# Substitutions at a nanobody interface with an ABM domain protein

An arginine on a helix of the target, an ABM domain-containing protein from the Parcubacteria group, lay among acidic and aromatic side chains of the starting nanobody. The site also offered glutamates, another arginine and an aromatic patch spanning helix and strand.

Target sequence: MIHKLAQFTVREGKLDSAESAIRAFVSAVKASEPDTVIYAAFKKPDGYSFVHIMSFRDEEAERRHRLSEHAKLFTSALYPLCVEPPSFVDLALIGSNTDSIV

Starting nanobody: QVQLAETGGGLVQPGGARTLSCAASESISNIKFLGWYRQAPGKPRELVAEISRRGNKKYGDSLKGRFTISRDNAANTVNLQMNNLAPEDTALYYCNAEKYDGFIADPYWGQGTQVTVSS

In silico complex, binder last:
């Protein structure tokens, strides 16, 4: 199981476009990526900063996600709206109350 | 920008062996998938072998058992050992690297090295 965290901040006046793009992306992941076990998009209290948490069953699941047309479309729509390119970090699972991401 | 340089191609007799090597312009520890593809005249490009950053190997359906992919972190290369070569293995062999960039994956290709198997 592979876990990632993505973070980004959206420019003022671009929130509606960014959230529309995020919703479309998450919907596409839900519809077409059964091996992406978690993709959750959160907005921070400042209203402009976002956190995406994702868990892939294996390397091939992450590869399929990153090669998808919906990931390309999302990148093209989102990146111009961000104050800087989104950051990514790898996460190591320490514990979970559910077996679905173990 | 990952630059890839293939070496080791050439003429070989049927039943012979050959090792292809691919040197990367950056550390291969940062590259998620490294592999070899081939294209014979009039045929589509096909997977020969790939190796993930975690060491998982995948081979083309008809090639498993004769070909072995390996990575050499010290030399910063990915290698393809080819054994028992046959005329149908004649092709232009390409090195491929797939590096993640943000939400997507970016592919990088070498210029290719020719392997020719002739009796």
């Amino acid at each position: 199981m592979i876990h990632k965290l993505a973070q980004f901040t959206v420019r003022e006046g671009k929130l509606d476009s960014a959230e529309s793009a995020i919703r479309a992306f998450v919907s596409a992941v839900k519809a077409s990526e059964p091996d992406t076990v978690i993709y959750a998009a959160f907005k921070k209290p400042d209203g402009y900063s976002f956190v995406h948490i994702m868990s892939f069953r294996d390397e091939e699941a992450e590869r399929r996600h990153r090669l998808s047309e919906h990931a390309k479309l999302f990148t093209s729509a989102l990146y111009p709206l961000c104050v800087e390119p989104p950051s990514f970090v790898d996460l190591a699972l320490i514990g979970s109350n559910t077996d679905s991401i173990v | 920008q990952v630059q890839l340089a293939e070496t080791g191609g050439g003429l070989v007799q049927p039943g012979g062996a050959r090792t292809l090597s691919c040197a990367a312009s950056e550390s291969i520890s940062n590259i998620k998938f490294l592999g070899w593809y081939r294209q014979a005249p009039g045929k589509p490009r096909e997977l020969v072998a790939e190796i993930s950053r975690r060491g998982n190997k995948k081979y083309g359906d008809s090639l498993k058992g004769r070909f072995t992919i390996s990575r050499d972190n010290a030399a910063n290369t990915v290698n393809l050992q080819m054994n028992n070569l046959a005329p149908e293995d004649t092709a232009l062999y390409y090195c491929n690297a797939e590096k993640y960039d943000g939400f997507i994956a970016d592919p990088y290709w070498g210029q290719g090295t020719q392997v020719t198997v002739s009796s």

All structures and outcomes came from prediction and scoring, and none was measured experimentally. Residues are numbered sequentially along each chain, without an antibody numbering scheme. Each variant was made from the incumbent, the best design so far, and compared with it.

## 1. F103L

F103L scored far below the starting design. In CDR3, F103 had rested against target A6, F74, Y79, P86 and F88. The variant could not be placed reliably, but leucine was plausibly too small for this broad hydrophobic patch.

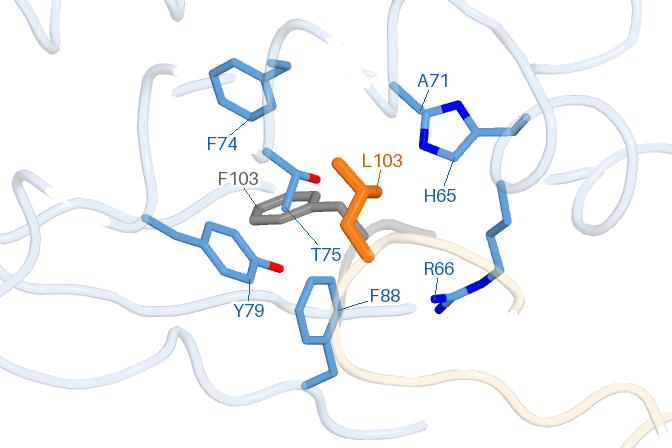
F103L, with the old side chain gray, the new one orange and target residues, including F74, Y79 and F88, blue. Only one of the repeated predictions is pictured each time, with dashes for its possible hydrogen bonds; the text goes by what most predictions agree on, which may be fewer bonds.

## 2. N30S

N30S ranked level with the incumbent and was not kept. Neither asparagine nor serine made a persistent target contact from this CDR1 position.

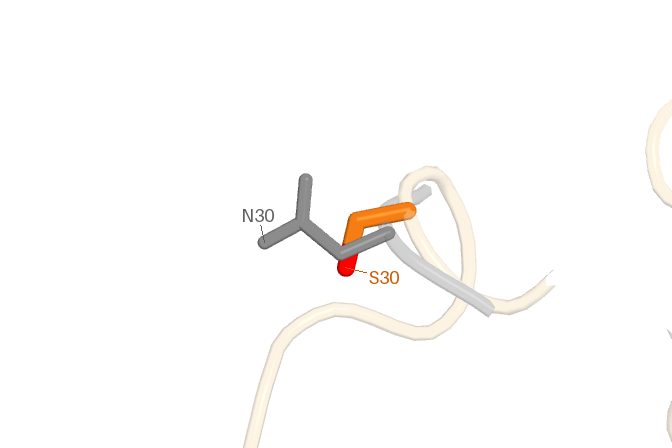
N30S, with no target residue close enough to draw.

## 3. E50P and F103V

Together, E50P and F103V ranked far worse, and no dependable complex emerged. Proline removed the CDR2 carboxylate that had paired with target R63, while valine replaced the ring on the aromatic patch. Either loss could have been responsible.

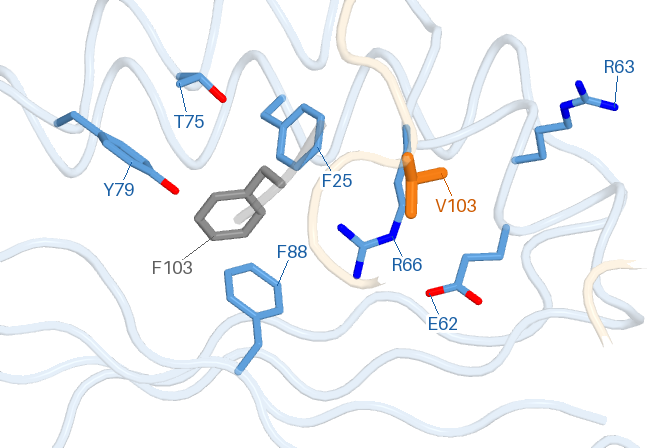
F103V laid onto the earlier design's pose, with target F25, Y79 and F88.

## 4. I104E

I104E was inferior by the score. The CDR3 isoleucine had lain against target A71 and K72, whereas glutamate hydrogen-bonded to T75. Binder K32 gained a salt bridge to target D90, but binder G102 lost its backbone bond to R66, and binder E98 its packing against R63 and L67. The new polar contacts apparently did not repay these losses.

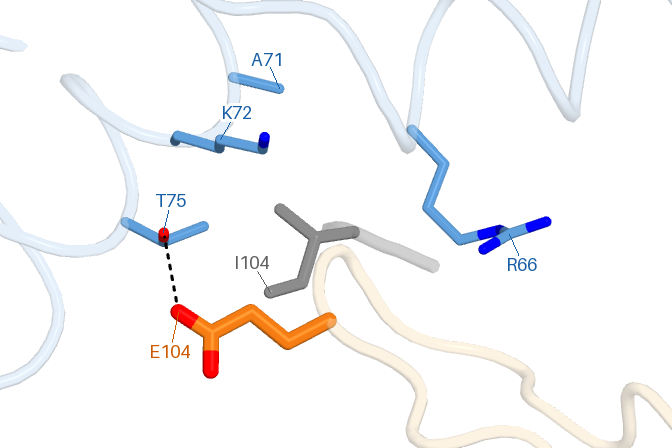
I104E beside target R66, A71, K72 and T75.

## 5. G102Y

G102Y was predicted to bind far more weakly. The backbone of this CDR3 glycine had hydrogen-bonded to target R66, and the variant's placement was uncertain. A side chain here may have crowded the interface or disfavored a loop shape accessible to glycine.

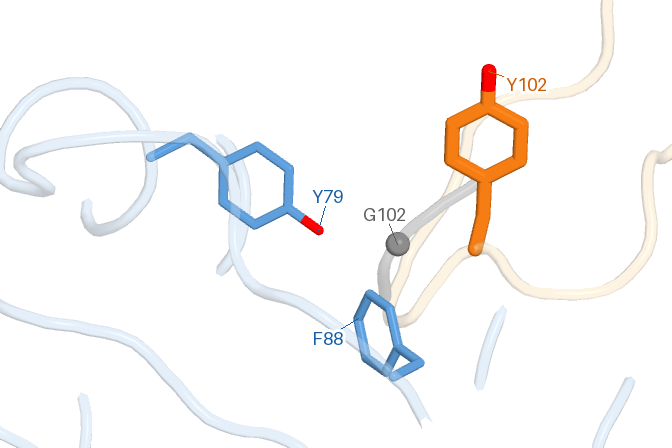
G102Y with target Y79 and F88.

## 6. P107S

P107S scored above the starting design and became the incumbent. Neither residue at this CDR3 position engaged the target steadily. Binder E98 and A105 lost contact with target L67, and binder K58 approached the similarly charged R63. These shifts did not explain the gain.

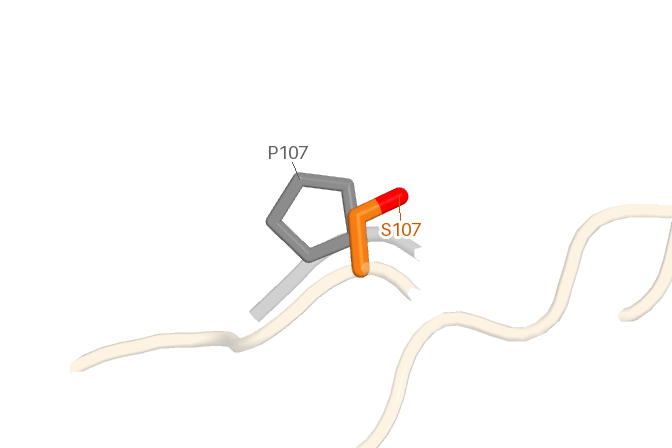
P107S, with no target residue within drawing range.

## 7. R54G and F103W

The pairing of R54G with F103W ranked worse and was discarded. In CDR2, R54 had lain against target I2 and E59, with a backbone bond to the latter; glycine only grazed E59. Tryptophan kept the phenylalanine's partners, reached target F25, H52 and L78, and hydrogen-bonded to Y39. Broader contact thus did not ensure improvement, although neither substitution could be blamed alone.

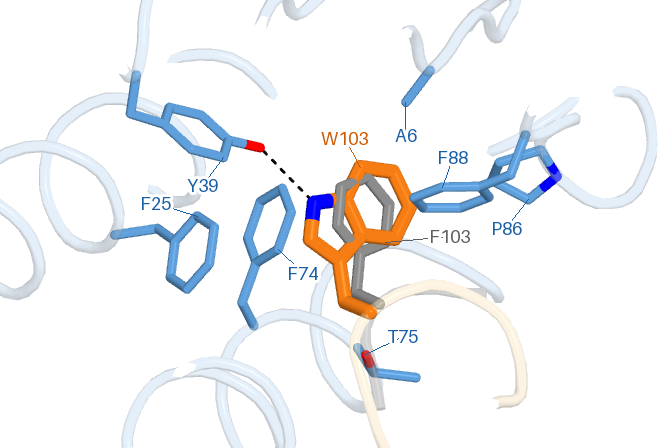
F103W among target A6, F25, Y39, F74 and F88.

## 8. E50K and G102D

With E50K and G102D, the variant scored far below the incumbent and lacked a trustworthy pose. Lysine reversed the charge facing target R63, and aspartate replaced the glycine bonded to R66. Repulsion, loop strain or both may have contributed.

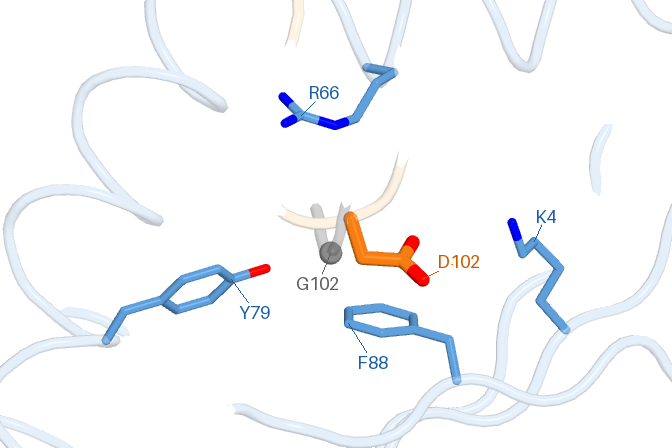
G102D with target K4, R66, Y79 and F88.

## 9. K32N

K32N was superior by the score and was carried forward with P107S. The CDR1 lysine had sat near target K4, whereas asparagine made no lasting contact. Relief of repulsion between positive charges was the likely benefit.

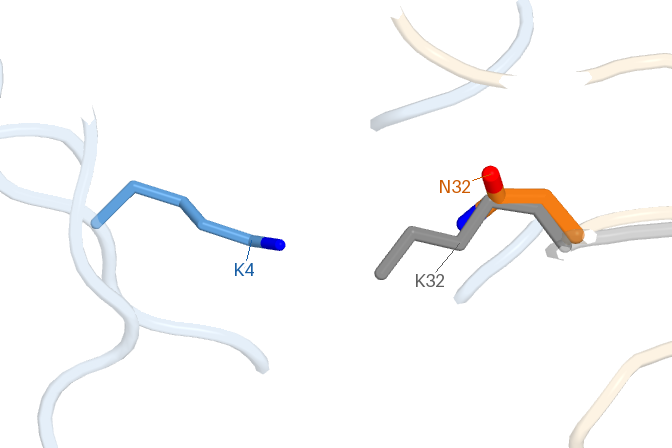
K32N near target K4.

## 10. F33Y and F103W

Combining F33Y with F103W gave tighter predicted binding, and both entered the incumbent. In CDR1, tyrosine preserved the ring's contact with target R63 and added a hydrogen bond to E60. Tryptophan extended across the aromatic patch to target F25 and H52, hydrogen-bonded to H65 and made a backbone bond with Y79. Binder I104 shifted from target A71 to Y79, while binder E98 and Y100 lost some packing.

Since F103W had also appeared in the inferior variant 7, its value may have depended on the accompanying substitutions. Neither change was tested alone.

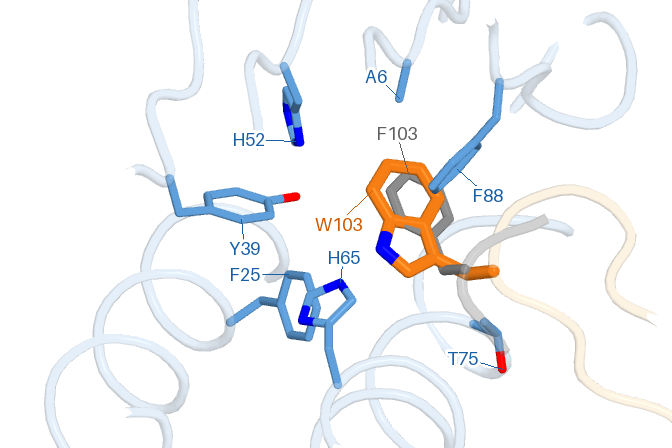
F103W among target A6, F25, H52, H65 and F88.

## 11. I104V

I104V left the ranking essentially unchanged and was not adopted. Valine leaned on target A71 and K72 instead of Y79, and binder W103 exchanged contact with H52 for Y39 and L78. Set beside I104E, this suggested that nonpolar character mattered more here than exact size.

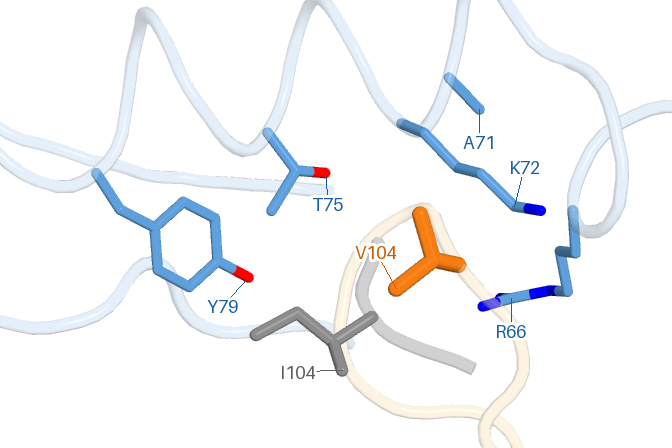
I104V with target A71, K72, T75 and Y79.

## 12. Y33G and R54H

Y33G with R54H proved far inferior by the score, and its binding geometry was unresolved. Glycine removed the side chain that had met target E60 and R63, while histidine replaced the arginine along I2 and E59. Losing the ring was a plausible cause, but the effects were not separated.

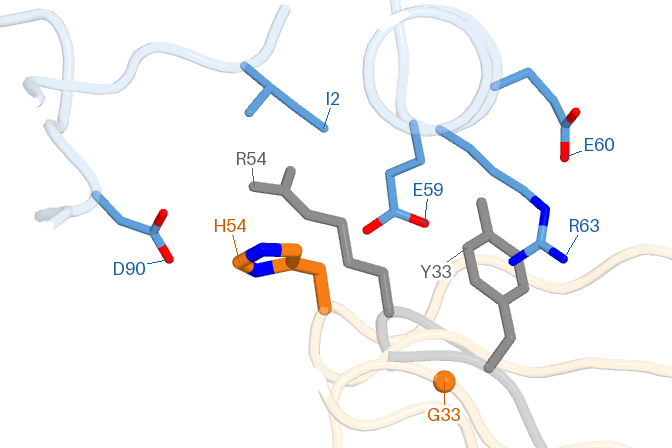
R54H and Y33G with target I2, E59, E60, R63 and D90.

## 13. Y100D

Y100D ranked far worse than the incumbent. Aspartate kept the CDR3 tyrosine's contact with target R66 and added a salt bridge to it. Binder R54 also gained salt bridges, but hydrogen bonds from binder Y33, R54 and G102 to target E60, E59 and R66, respectively, disappeared, and binder R53 approached target K4. The ring may have supported an arrangement that charge pairing could not preserve.

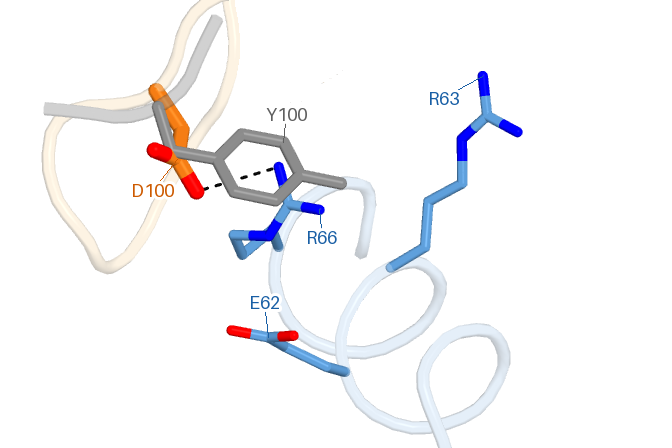
Y100D beside target E62, R63 and R66.

## 14. N30S and R54G

N30S and R54G together scored on a par with the incumbent, which stayed in place. Binder position 30 still had no steady partner. G54 gave up packing against target I2 and E59 but retained the backbone bond to E59, so the arginine side chain appeared dispensable in this background.

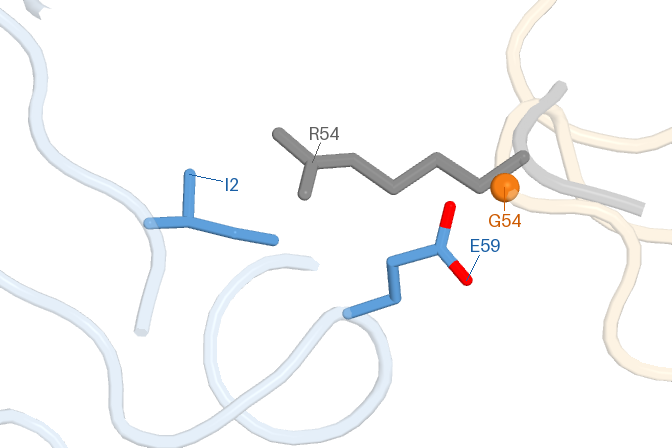
R54G with target I2 and E59.

## 15. N30S and D101E

N30S with D101E made no appreciable difference to predicted binding, and neither was kept. Serine again found no stable contact. In CDR3, D101 had only brushed target Y79, and glutamate merely brushed R66, consistent with a peripheral position.

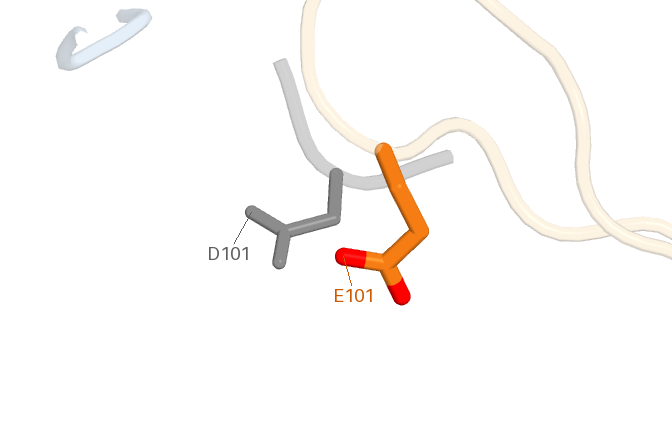
D101E, with no target residue near enough to show.

## 16. D101W

D101W ranked about even with the incumbent and did not replace it. Tryptophan settled against target T75 and Y79, which aspartate had scarcely engaged. Losses elsewhere, including the backbone bond between binder R54 and target E59, may have offset the added packing.

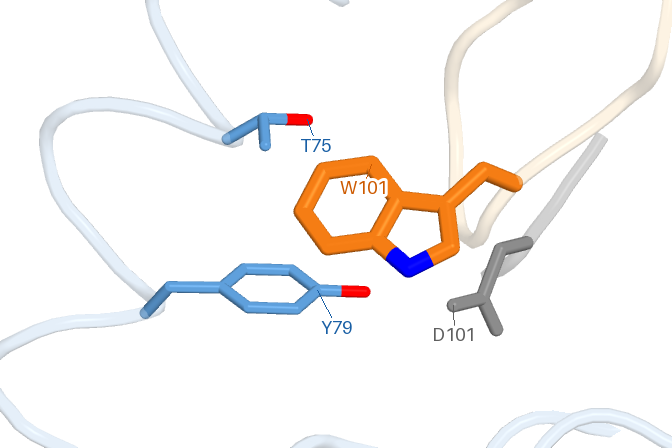
D101W against target T75 and Y79.

## The final design and the target's preferences

The best design was variant 10, carrying K32N, F33Y, F103W and P107S. It scored far above the start, and its interface was predicted with confidence.

Final nanobody: QVQLAETGGGLVQPGGARTLSCAASESISNINYLGWYRQAPGKPRELVAEISRRGNKKYGDSLKGRFTISRDNAANTVNLQMNNLAPEDTALYYCNAEKYDGWIADSYWGQGTQVTVSS

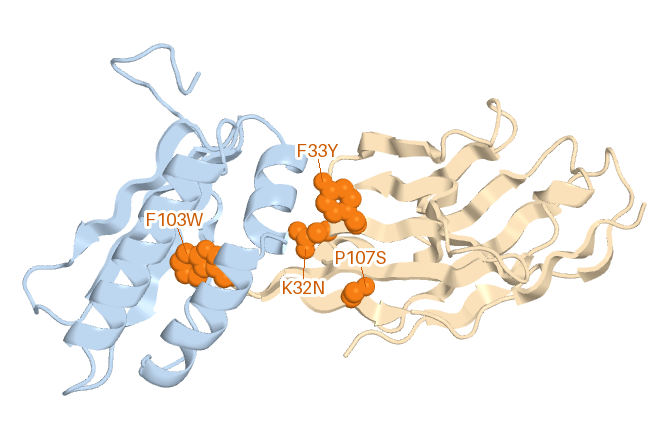
The whole final complex, with the target pale blue, the binder pale orange and side chains that differ from the start as orange spheres.

The predictions favored a large aromatic residue at binder position 103, covering the target patch around F74, Y79 and F88. Around it, they favored glycine at 102 and tyrosine at 100, both engaging target R66, and a nonpolar side chain at 104. Target R63 was best accommodated by a ring at binder position 33 and the carboxylates of binder E50 and E98, while CDR2 supplied hydrogen bonds to target E59. These latter roles rested on modelled contacts and combined substitutions rather than isolated tests.

Away from the main contacts, the predictions preferred neutral asparagine at binder position 32, near target K4, and serine over proline at 107, for unclear reasons. Binder positions 30 and 101 tolerated the substitutions tried. The changes to avoid were a smaller aliphatic residue at 103, replacement of glycine at 102, and an acidic residue at 100 or 104, even where it formed a new polar contact.